# Side-chain substitutions in a nanobody against a tetratricopeptide repeat protein

The target was a tetratricopeptide repeat protein from an Atribacteria bacterium, possibly a single domain of it.

Target sequence: MKALDLATSSSSPPSGNTGIIIYLNTRIGYIYYEKKKYSQAIKYLEKAEVMSPHYLEAVYYLGLSYDKIGEKEKARKFLSRVIELAPQSEFAQEAEKKLKKFE

Starting nanobody, numbered sequentially along the chain: QVQLQESGGGLVQAGGSLRLSCTYSGQITIFEIVGWFRQAPGKERETVATISLSFGVTQYADAVKGRFTISRDNAKDTVYLEMNSLKPEDTAVYYCASGEGVPDFSFFINWGQGTQVTVSS

Co-folded model of the target and the binder:
Amino acid sequence: MKALDLATSSSSPPSGNTGIIIYLNTRIGYIYYEKKKYSQAIKYLEKAEVMSPHYLEAVYYLGLSYDKIGEKEKARKFLSRVIELAPQSEFAQEAEKKLKKFE
Amino acid sequence: QVQLQESGGGLVQAGGSLRLSCTYSGQITIFEIVGWFRQAPGKERETVATISLSFGVTQYADAVKGRFTISRDNAKDTVYLEMNSLKPEDTAVYYCASGEGVPDFSFFINWGQGTQVTVSS
């Protein structure tokens, strides 16, 4: 049984299974991002983002992936969320730099 | 492999404050989270607070919300736990740990040796 199948087969309290699904989809999306397969990265990172809009590891790489394929408005959407939710992070500073180039 | 060292524990009167420090070293990923845990005599170890190292996103146990603050200083490779309004029931050995995960699913692999916090009446 795959890790995602195991997580979705839990019976009573639902919260832990949701977390493993978010985590695994994020890590799979990250692997595709590192391989420069941005459309594939987006597929998995969006699954995680839909389930947890505030999980910034997924949101950040989703924004970066959209930037890489030229989808500037979607990139702006997700990078702005990183800036809003984690303004003191190095990743917010990087997001701000990228957004300035979108003028 | 991540190594962790706690410091800052001690004896304090109820209502007082302490700051714990956890210095980490080794290979850190962008997914790394650090947590503070505690174990009182005869009780199970419990999560106190967690923080993501990349984004600074925090989570707190209900028992400590509003009294404890977790923070990070990535320049010093250190995570802090500021403990205010301490109560005798906060008496425990406090552990720093690192791992990966998300709010509802986390696994902590590397553990410090612990630091004693004792809150007297």
């Amino acid at each position: 049984m795959k890790a995602l199948d195991l997580a979705t087969s839990s019976s009573s309290p639902p919260s832990g299974n949701t977390g493993i699904i978010i985590y695994l989809n994020t890590r799979i999306g990250y692997i595709y991002y590192e391989k420069k397969k941005y459309s594939q990265a987006i597929k998995y990172l969006e699954k995680a983002e839909v389930m947890s809009p505030h999980y910034l590891e997924a949101v950040y790489y989703l924004g970066l992936s959209y930037d890489k394929i030229g989808e500037k408005e979607k990139a702006r959407k997700f990078l702005s969320r990183v800036i809003e939710l984690a303004p003191q992070s190095e990743f917010a500073q990087e997001a701000e730099k990228k957004l300035k180039k979108f003028e | 492999q991540v190594q962790l060292q706690e410091s800052g524990g001690g004896l304090v009167q109820a209502g007082g404050s302490l700051r714990l420090s956890c210095t980490y070293s080794g290979q850190i990923t962008i997914f790394e989270i650090v947590g503070w845990f505690r174990q009182a005599p005869g009780k199970e170890r419990e999560t106190v607070a967690t923080i993501s190292l990349s984004f600074g996103v925090t989570q707190y146990a209900d028992a400590v919300k509003g009294r404890f603050t977790i923070s990070r200083d990535n320049a010093k490779d250190t995570v802090y736990l500021e403990m205010n309004s301490l109560k005798p029931e906060d008496t425990a050995v406090y552990y720093c740990a690192s791992g990966e995960g998300v709010p509802d699913f986390s696994f902590f692999i590397n553990w410090g040796q612990g630091t004693q916090v004792t809150v007297s009446s």

All structures and binding effects were computational predictions, and none was measured experimentally.

## 1. S106->M

The binder's S106, in CDR3, had no steady contact with the target. The mutant was predicted to bind far more strongly than the starting design and became the baseline. M106 made no steady contact either, so the contacts did not explain the gain. An indirect effect on the loop's shape was one possibility.

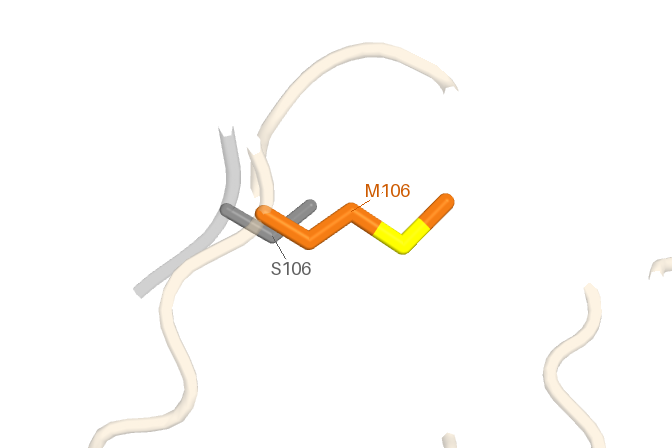
S106->M, with no target residue near enough to draw; close-ups show the old side chain in gray, the new one in orange and target residues in blue. In every panel, a dashed line is a polar contact in that particular model; the description keeps to bonds found in a majority of the models.

## 2. S54->V

S54, in CDR2, rested against the target's F91. Predicted binding was severely impaired, and the baseline kept serine. The mutant could not be placed on the target with confidence. Valine is bulkier and lacks a hydroxyl, so the position may have needed a small or polar side chain.

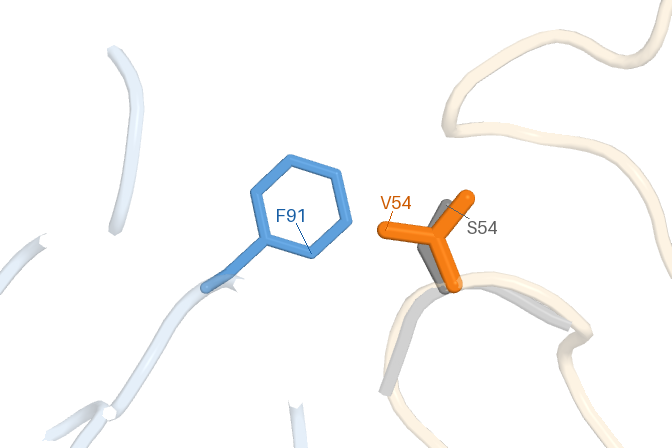
S54->V overlaid on the earlier pose, beside target F91.

## 3. F55->R

The binder's F55, in CDR2, lay among target L56, E57, Y60, V82, A86 and F91. Modelled binding moved sharply downward, and arginine was not adopted. No reliable pose emerged. Despite the nearby E57, this pocket was mostly hydrophobic and probably ill suited to a long, charged side chain.

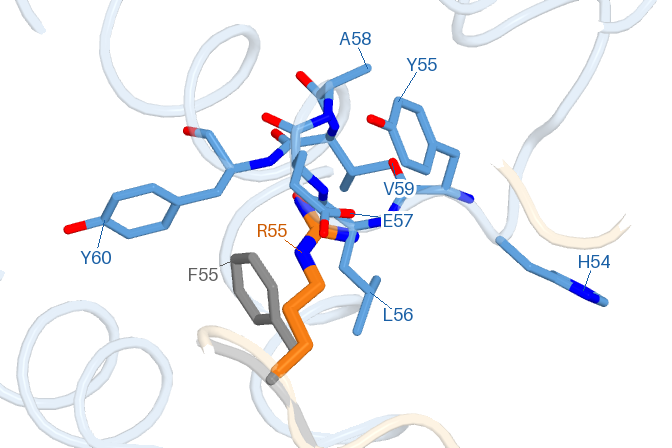
F55->R overlaid on the earlier pose, with target residues H54 through Y60.

## 4. D104->T

D104, in CDR3, only grazed target S15, G16 and G19. The mutant was predicted to bind far less strongly than the baseline and was set aside.

T104 just brushed G19. Elsewhere, binder I30 traded target F91 for Y30, binder P103 gained target Y55, and binder F105 lost target Y23. Threonine's branch close to the backbone may have disturbed the loop and so unsettled other contacts.

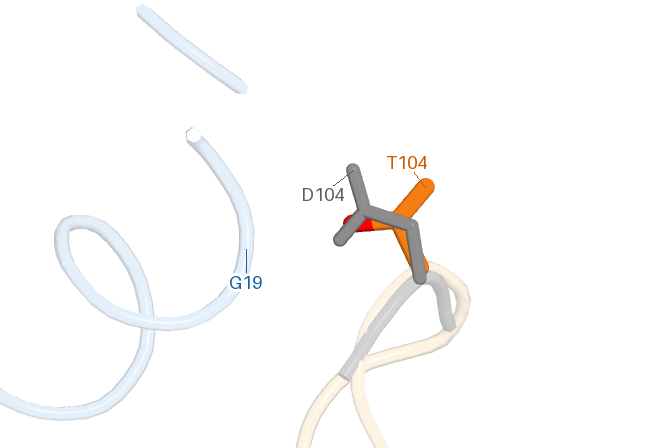
D104->T near target G19, with the old binder overlaid on the new pose.

## 5. F105->L

F105, in CDR3, lay against the target helix at G19, I20 and Y23. Computed binding was greatly impaired, so phenylalanine stayed. The model found no dependable pose. Glycine leaves an open patch on a helix, which a broad ring probably covered better than leucine could.

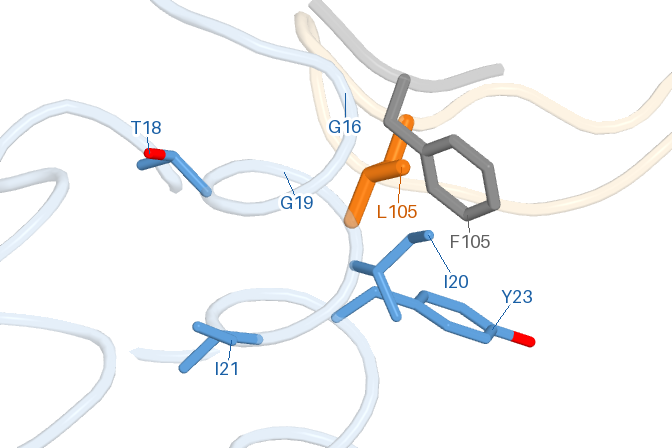
F105->L overlaid on the earlier pose, near target G19, I20 and Y23.

## 6. I30->M

The binder's I30, in CDR1, touched target Y60, Y61 and F91. Modelled binding moved downward, and the baseline was retained. M30 kept Y61 and F91 and reached E57, but lost Y60. A slender, flexible chain may have fitted these aromatic rings less snugly.

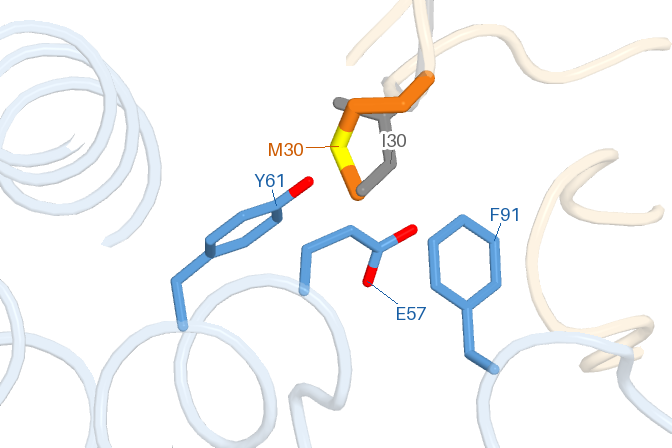
I30->M with target E57, Y61 and F91, the old binder overlaid on the new pose.

## 7. F105->W

Tryptophan replaced the binder ring that covered target G19, I20 and Y23. The mutant was predicted to bind about as strongly as the baseline, which kept F105. W105 preserved those contacts and extended to G16. The patch apparently accepted a larger aromatic group without rewarding the extra surface.

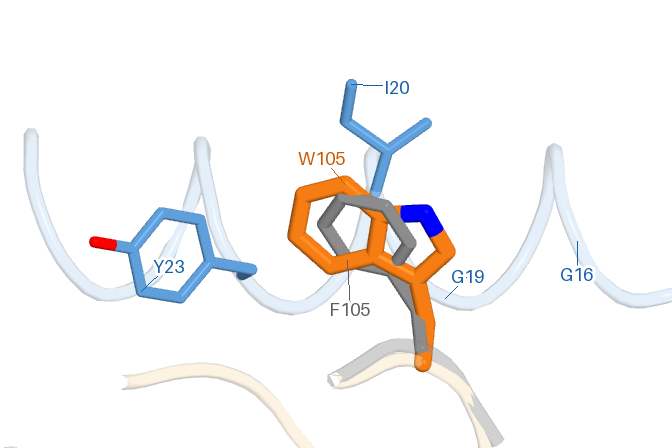
F105->W against target G16, G19, I20 and Y23.

## 8. E32->T

E32, in CDR1, did not consistently touch the target. Predicted binding was improved, and the baseline now carried E32->T/S106->M. T32 also lacked a steady contact, leaving no direct explanation. Removing a negative charge next to binder F31, which touched the target's acidic E57, might have helped.

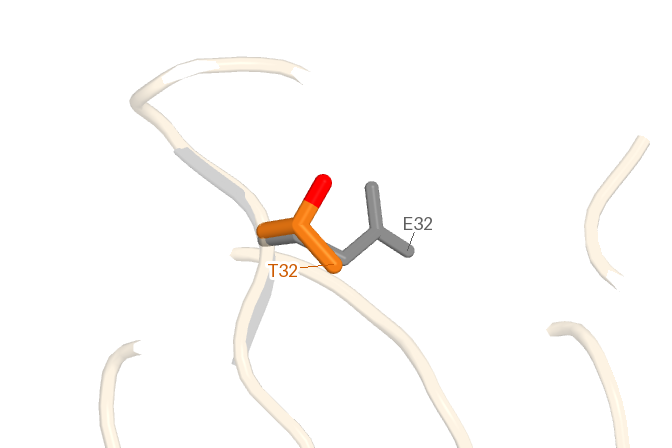
E32->T, with no target residue within drawing distance.

## 9. F105->L

Leucine was tried again, now with T32 present, at the position where F105 met target G19, I20 and Y23. Modelled binding fell steeply relative to the baseline, and the substitution was dropped.

This time the binder adopted a shifted pose, with L105 touching target P14, G19 and I20 but not Y23. Binder G101 gained a backbone hydrogen bond to target Y55, which binder P103 also contacted. Meanwhile, binder I30, F55 and D104 lost target Y60, V82 and S15, respectively. The ring at 105 seemed to help hold the whole binder in position.

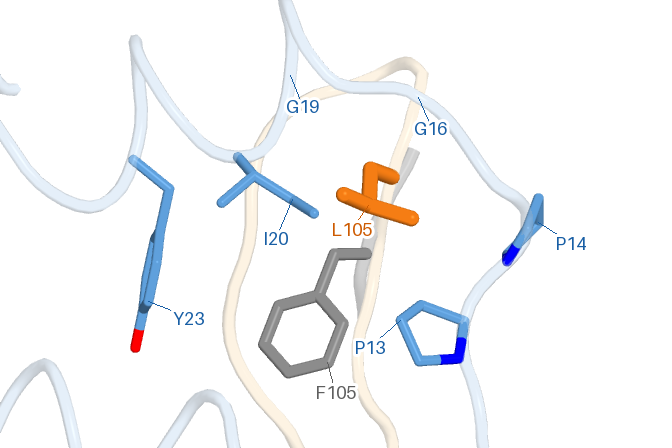
F105->L with target residues including P14, G19, I20 and Y23.

## 10. F31->N

F31, in CDR1, sat against target R27, Y30 and E57. The mutant was predicted to bind much more weakly than the baseline and was not kept. Its placement on the target was uncertain. A small polar amide probably could not replace a ring lying against tyrosine and the long arginine and glutamate side chains.

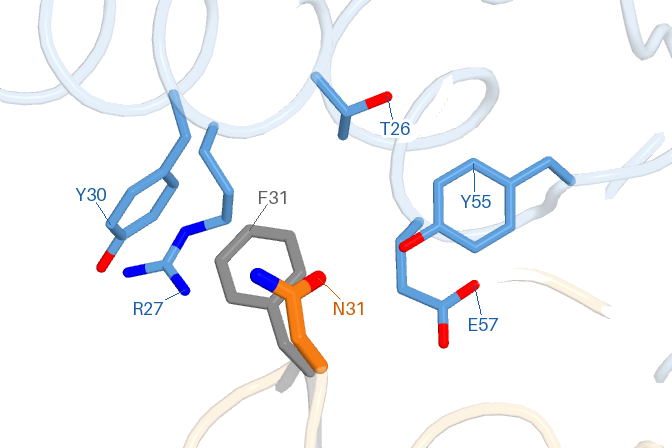
F31->N overlaid on the earlier pose, near target R27, Y30 and E57.

## 11. I30->F

Phenylalanine replaced the binder isoleucine that contacted target Y60, Y61 and F91. Computed binding was improved, and the baseline became I30->F/E32->T/S106->M.

F30 retained those partners and added E57, while binder D104 lost its contact with target S15. Methionine had also reached E57, so that contact alone was an unlikely cause. More plausibly, a rigid hydrophobic ring filled the aromatic cluster while staying against Y60.

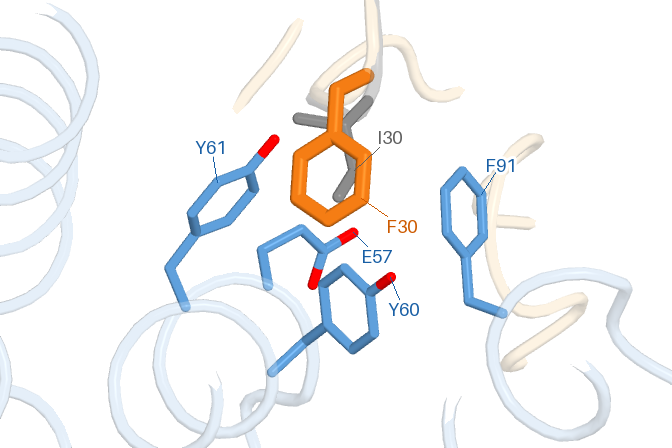
I30->F among target E57, Y60, Y61 and F91.

## 12. F55->L

Binder F55 occupied the pocket lined by target L56, E57, Y60, V82, A86 and F91. Modelled binding moved far downward, and the baseline stood. No trustworthy pose was obtained. Leucine preserved hydrophobicity, which suggested that the pocket also needed the size or flatness of the ring.

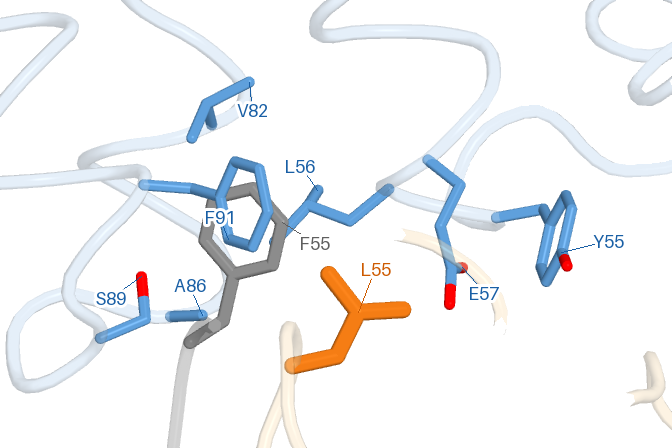
F55->L with target residues including L56, V82, A86 and F91.

## 13. F30->H

The binder's F30 contacted target E57, Y60, Y61 and F91. The mutant was predicted to bind far less strongly than the baseline, so F30 remained. H30 formed a hydrogen bond to Y61 and still touched F91, but no longer pressed against E57 or Y60. The new bond apparently could not compensate for a smaller, more polar ring.

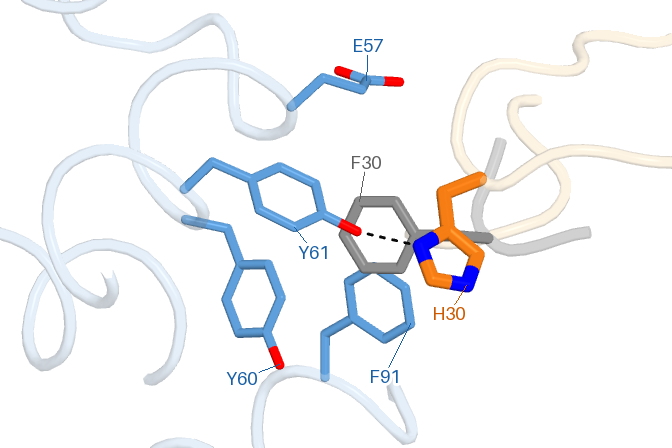
F30->H with target E57, Y60, Y61 and F91.

## 14. F55->Y

This substitution added a hydroxyl to the binder ring enclosed by target L56, E57, Y60, V82, A86 and F91. Predicted binding was heavily impaired, and tyrosine was discarded. The model could not settle on a pose. The pocket may have lacked room for the hydroxyl, or a partner to bond with it once buried.

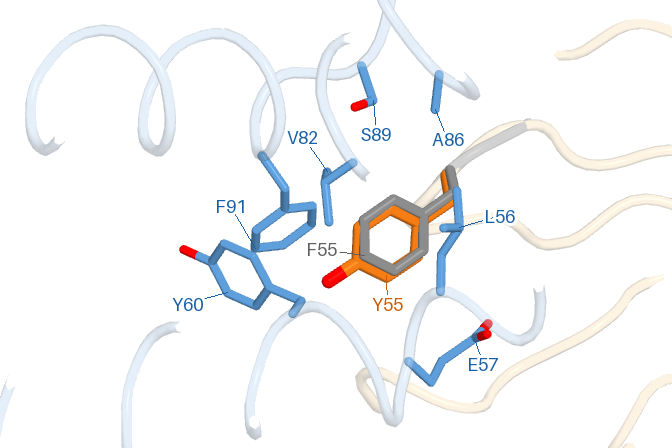
F55->Y overlaid on the earlier pose, near target L56, Y60, V82, A86 and F91.

## 15. F31->V

Valine replaced the binder ring resting on target R27, Y30 and E57. Modelled binding dropped sharply, leaving the baseline unchanged. As with asparagine, no reliable pose was found. A polar and a nonpolar replacement had thus fared alike, pointing to a need for phenylalanine's reach or flat face.

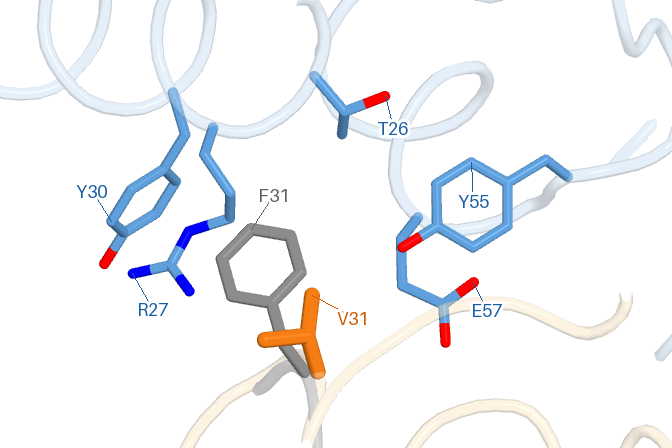
F31->V overlaid on the earlier pose, near target R27, Y30 and E57.

## 16. D104->S

Binder D104 only skimmed target S15, G16 and G19. The mutant was predicted to bind about as strongly as the baseline, which retained aspartate. S104 made a marginal contact with G19, so the negative charge appeared dispensable. Threonine's extra methyl group was a plausible cause of its poorer result, although it had been tested on an earlier baseline.

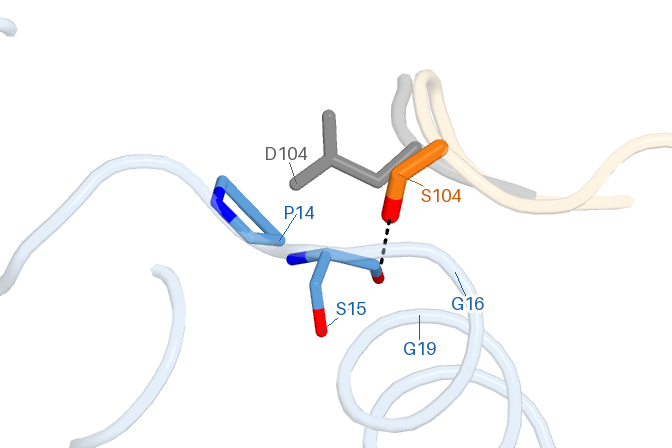
D104->S near target P14, S15, G16 and G19.

## 17. F55->I

Isoleucine took the place of binder F55 amid target L56, E57, Y60, V82, A86 and F91. Computed binding was greatly impaired, and phenylalanine was kept. The pose was again unreliable. Together with arginine, leucine and tyrosine, this result suggested a pocket closely matched to an unsubstituted phenyl ring.

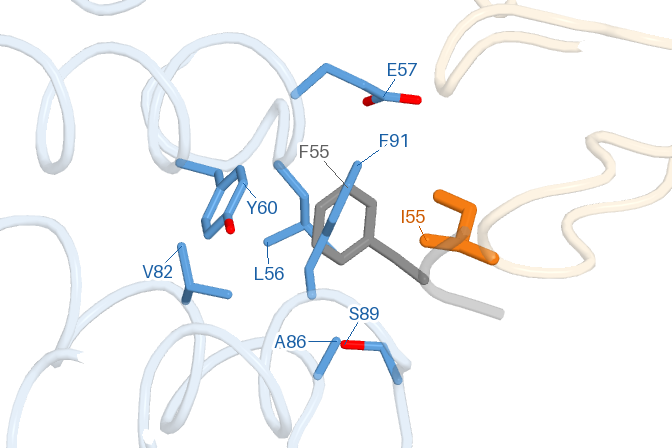
F55->I with target residues including L56, Y60, V82 and F91.

## 18. F105->V

Valine replaced binder F105, which covered target G19, I20 and Y23. Modelled binding moved steeply downward, and the baseline was retained. The binder shifted, leaving V105 away from that patch and only brushing target Y44. Like leucine, valine probably offered too little surface to anchor CDR3.

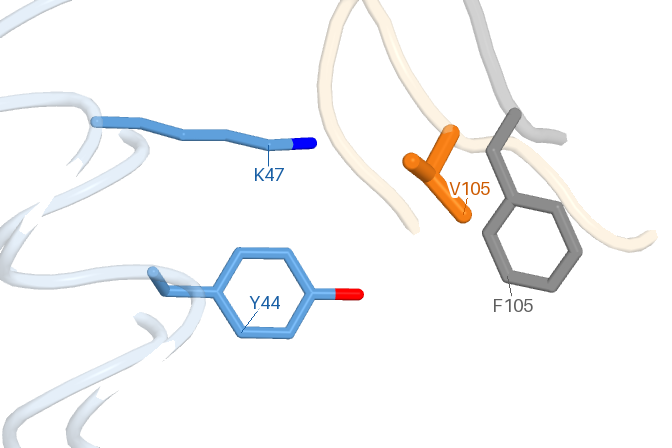
F105->V near target Y44 and K47, with the old binder overlaid on the new pose.

## What the predictions favored for this target

The best design overall carried I30->F/E32->T/S106->M. It had a confidently modelled interface and was predicted to bind far more strongly than the starting nanobody.

Final sequence: QVQLQESGGGLVQAGGSLRLSCTYSGQITFFTIVGWFRQAPGKERETVATISLSFGVTQYADAVKGRFTISRDNAKDTVYLEMNSLKPEDTAVYYCASGEGVPDFMFFINWGQGTQVTVSS

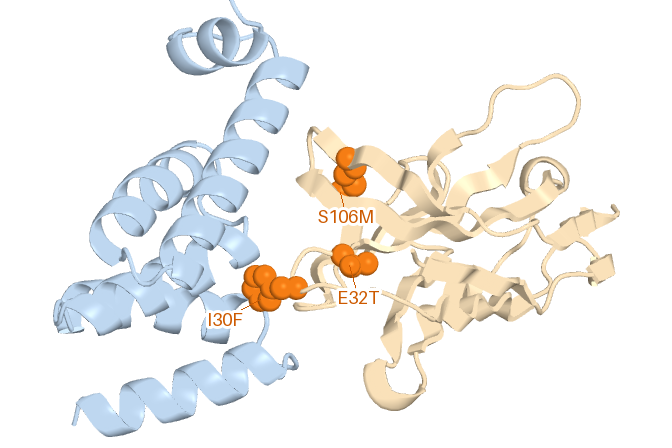
The final complex, with the target in pale blue, the binder in pale orange and side chains differing from the start as orange spheres.

The predictions favored an interface carried by aromatic side chains from all three binder CDRs. Position 55 accepted only phenylalanine, of the residues tried, in the pocket around target L56, Y60, V82, A86 and F91. Position 30 did best with phenylalanine against target Y60, Y61 and F91, as did position 31 against target R27, Y30 and E57. Position 105 took phenylalanine or tryptophan over target G19, I20 and Y23.

Binder E100 made a salt bridge to target R27 and a hydrogen bond to Y23, which binder V102 and F107 also touched. These positions were never varied, so their requirements remained unknown. Outside the direct contacts, the predictions favored binder M106 and T32.

At the binder's edges, the predictions favored serine at 54 and aspartate or serine at 104. They argued against valine at 54, threonine at 104, and any exchange of the anchoring rings for smaller, aliphatic or more polar side chains, even one that gained a hydrogen bond.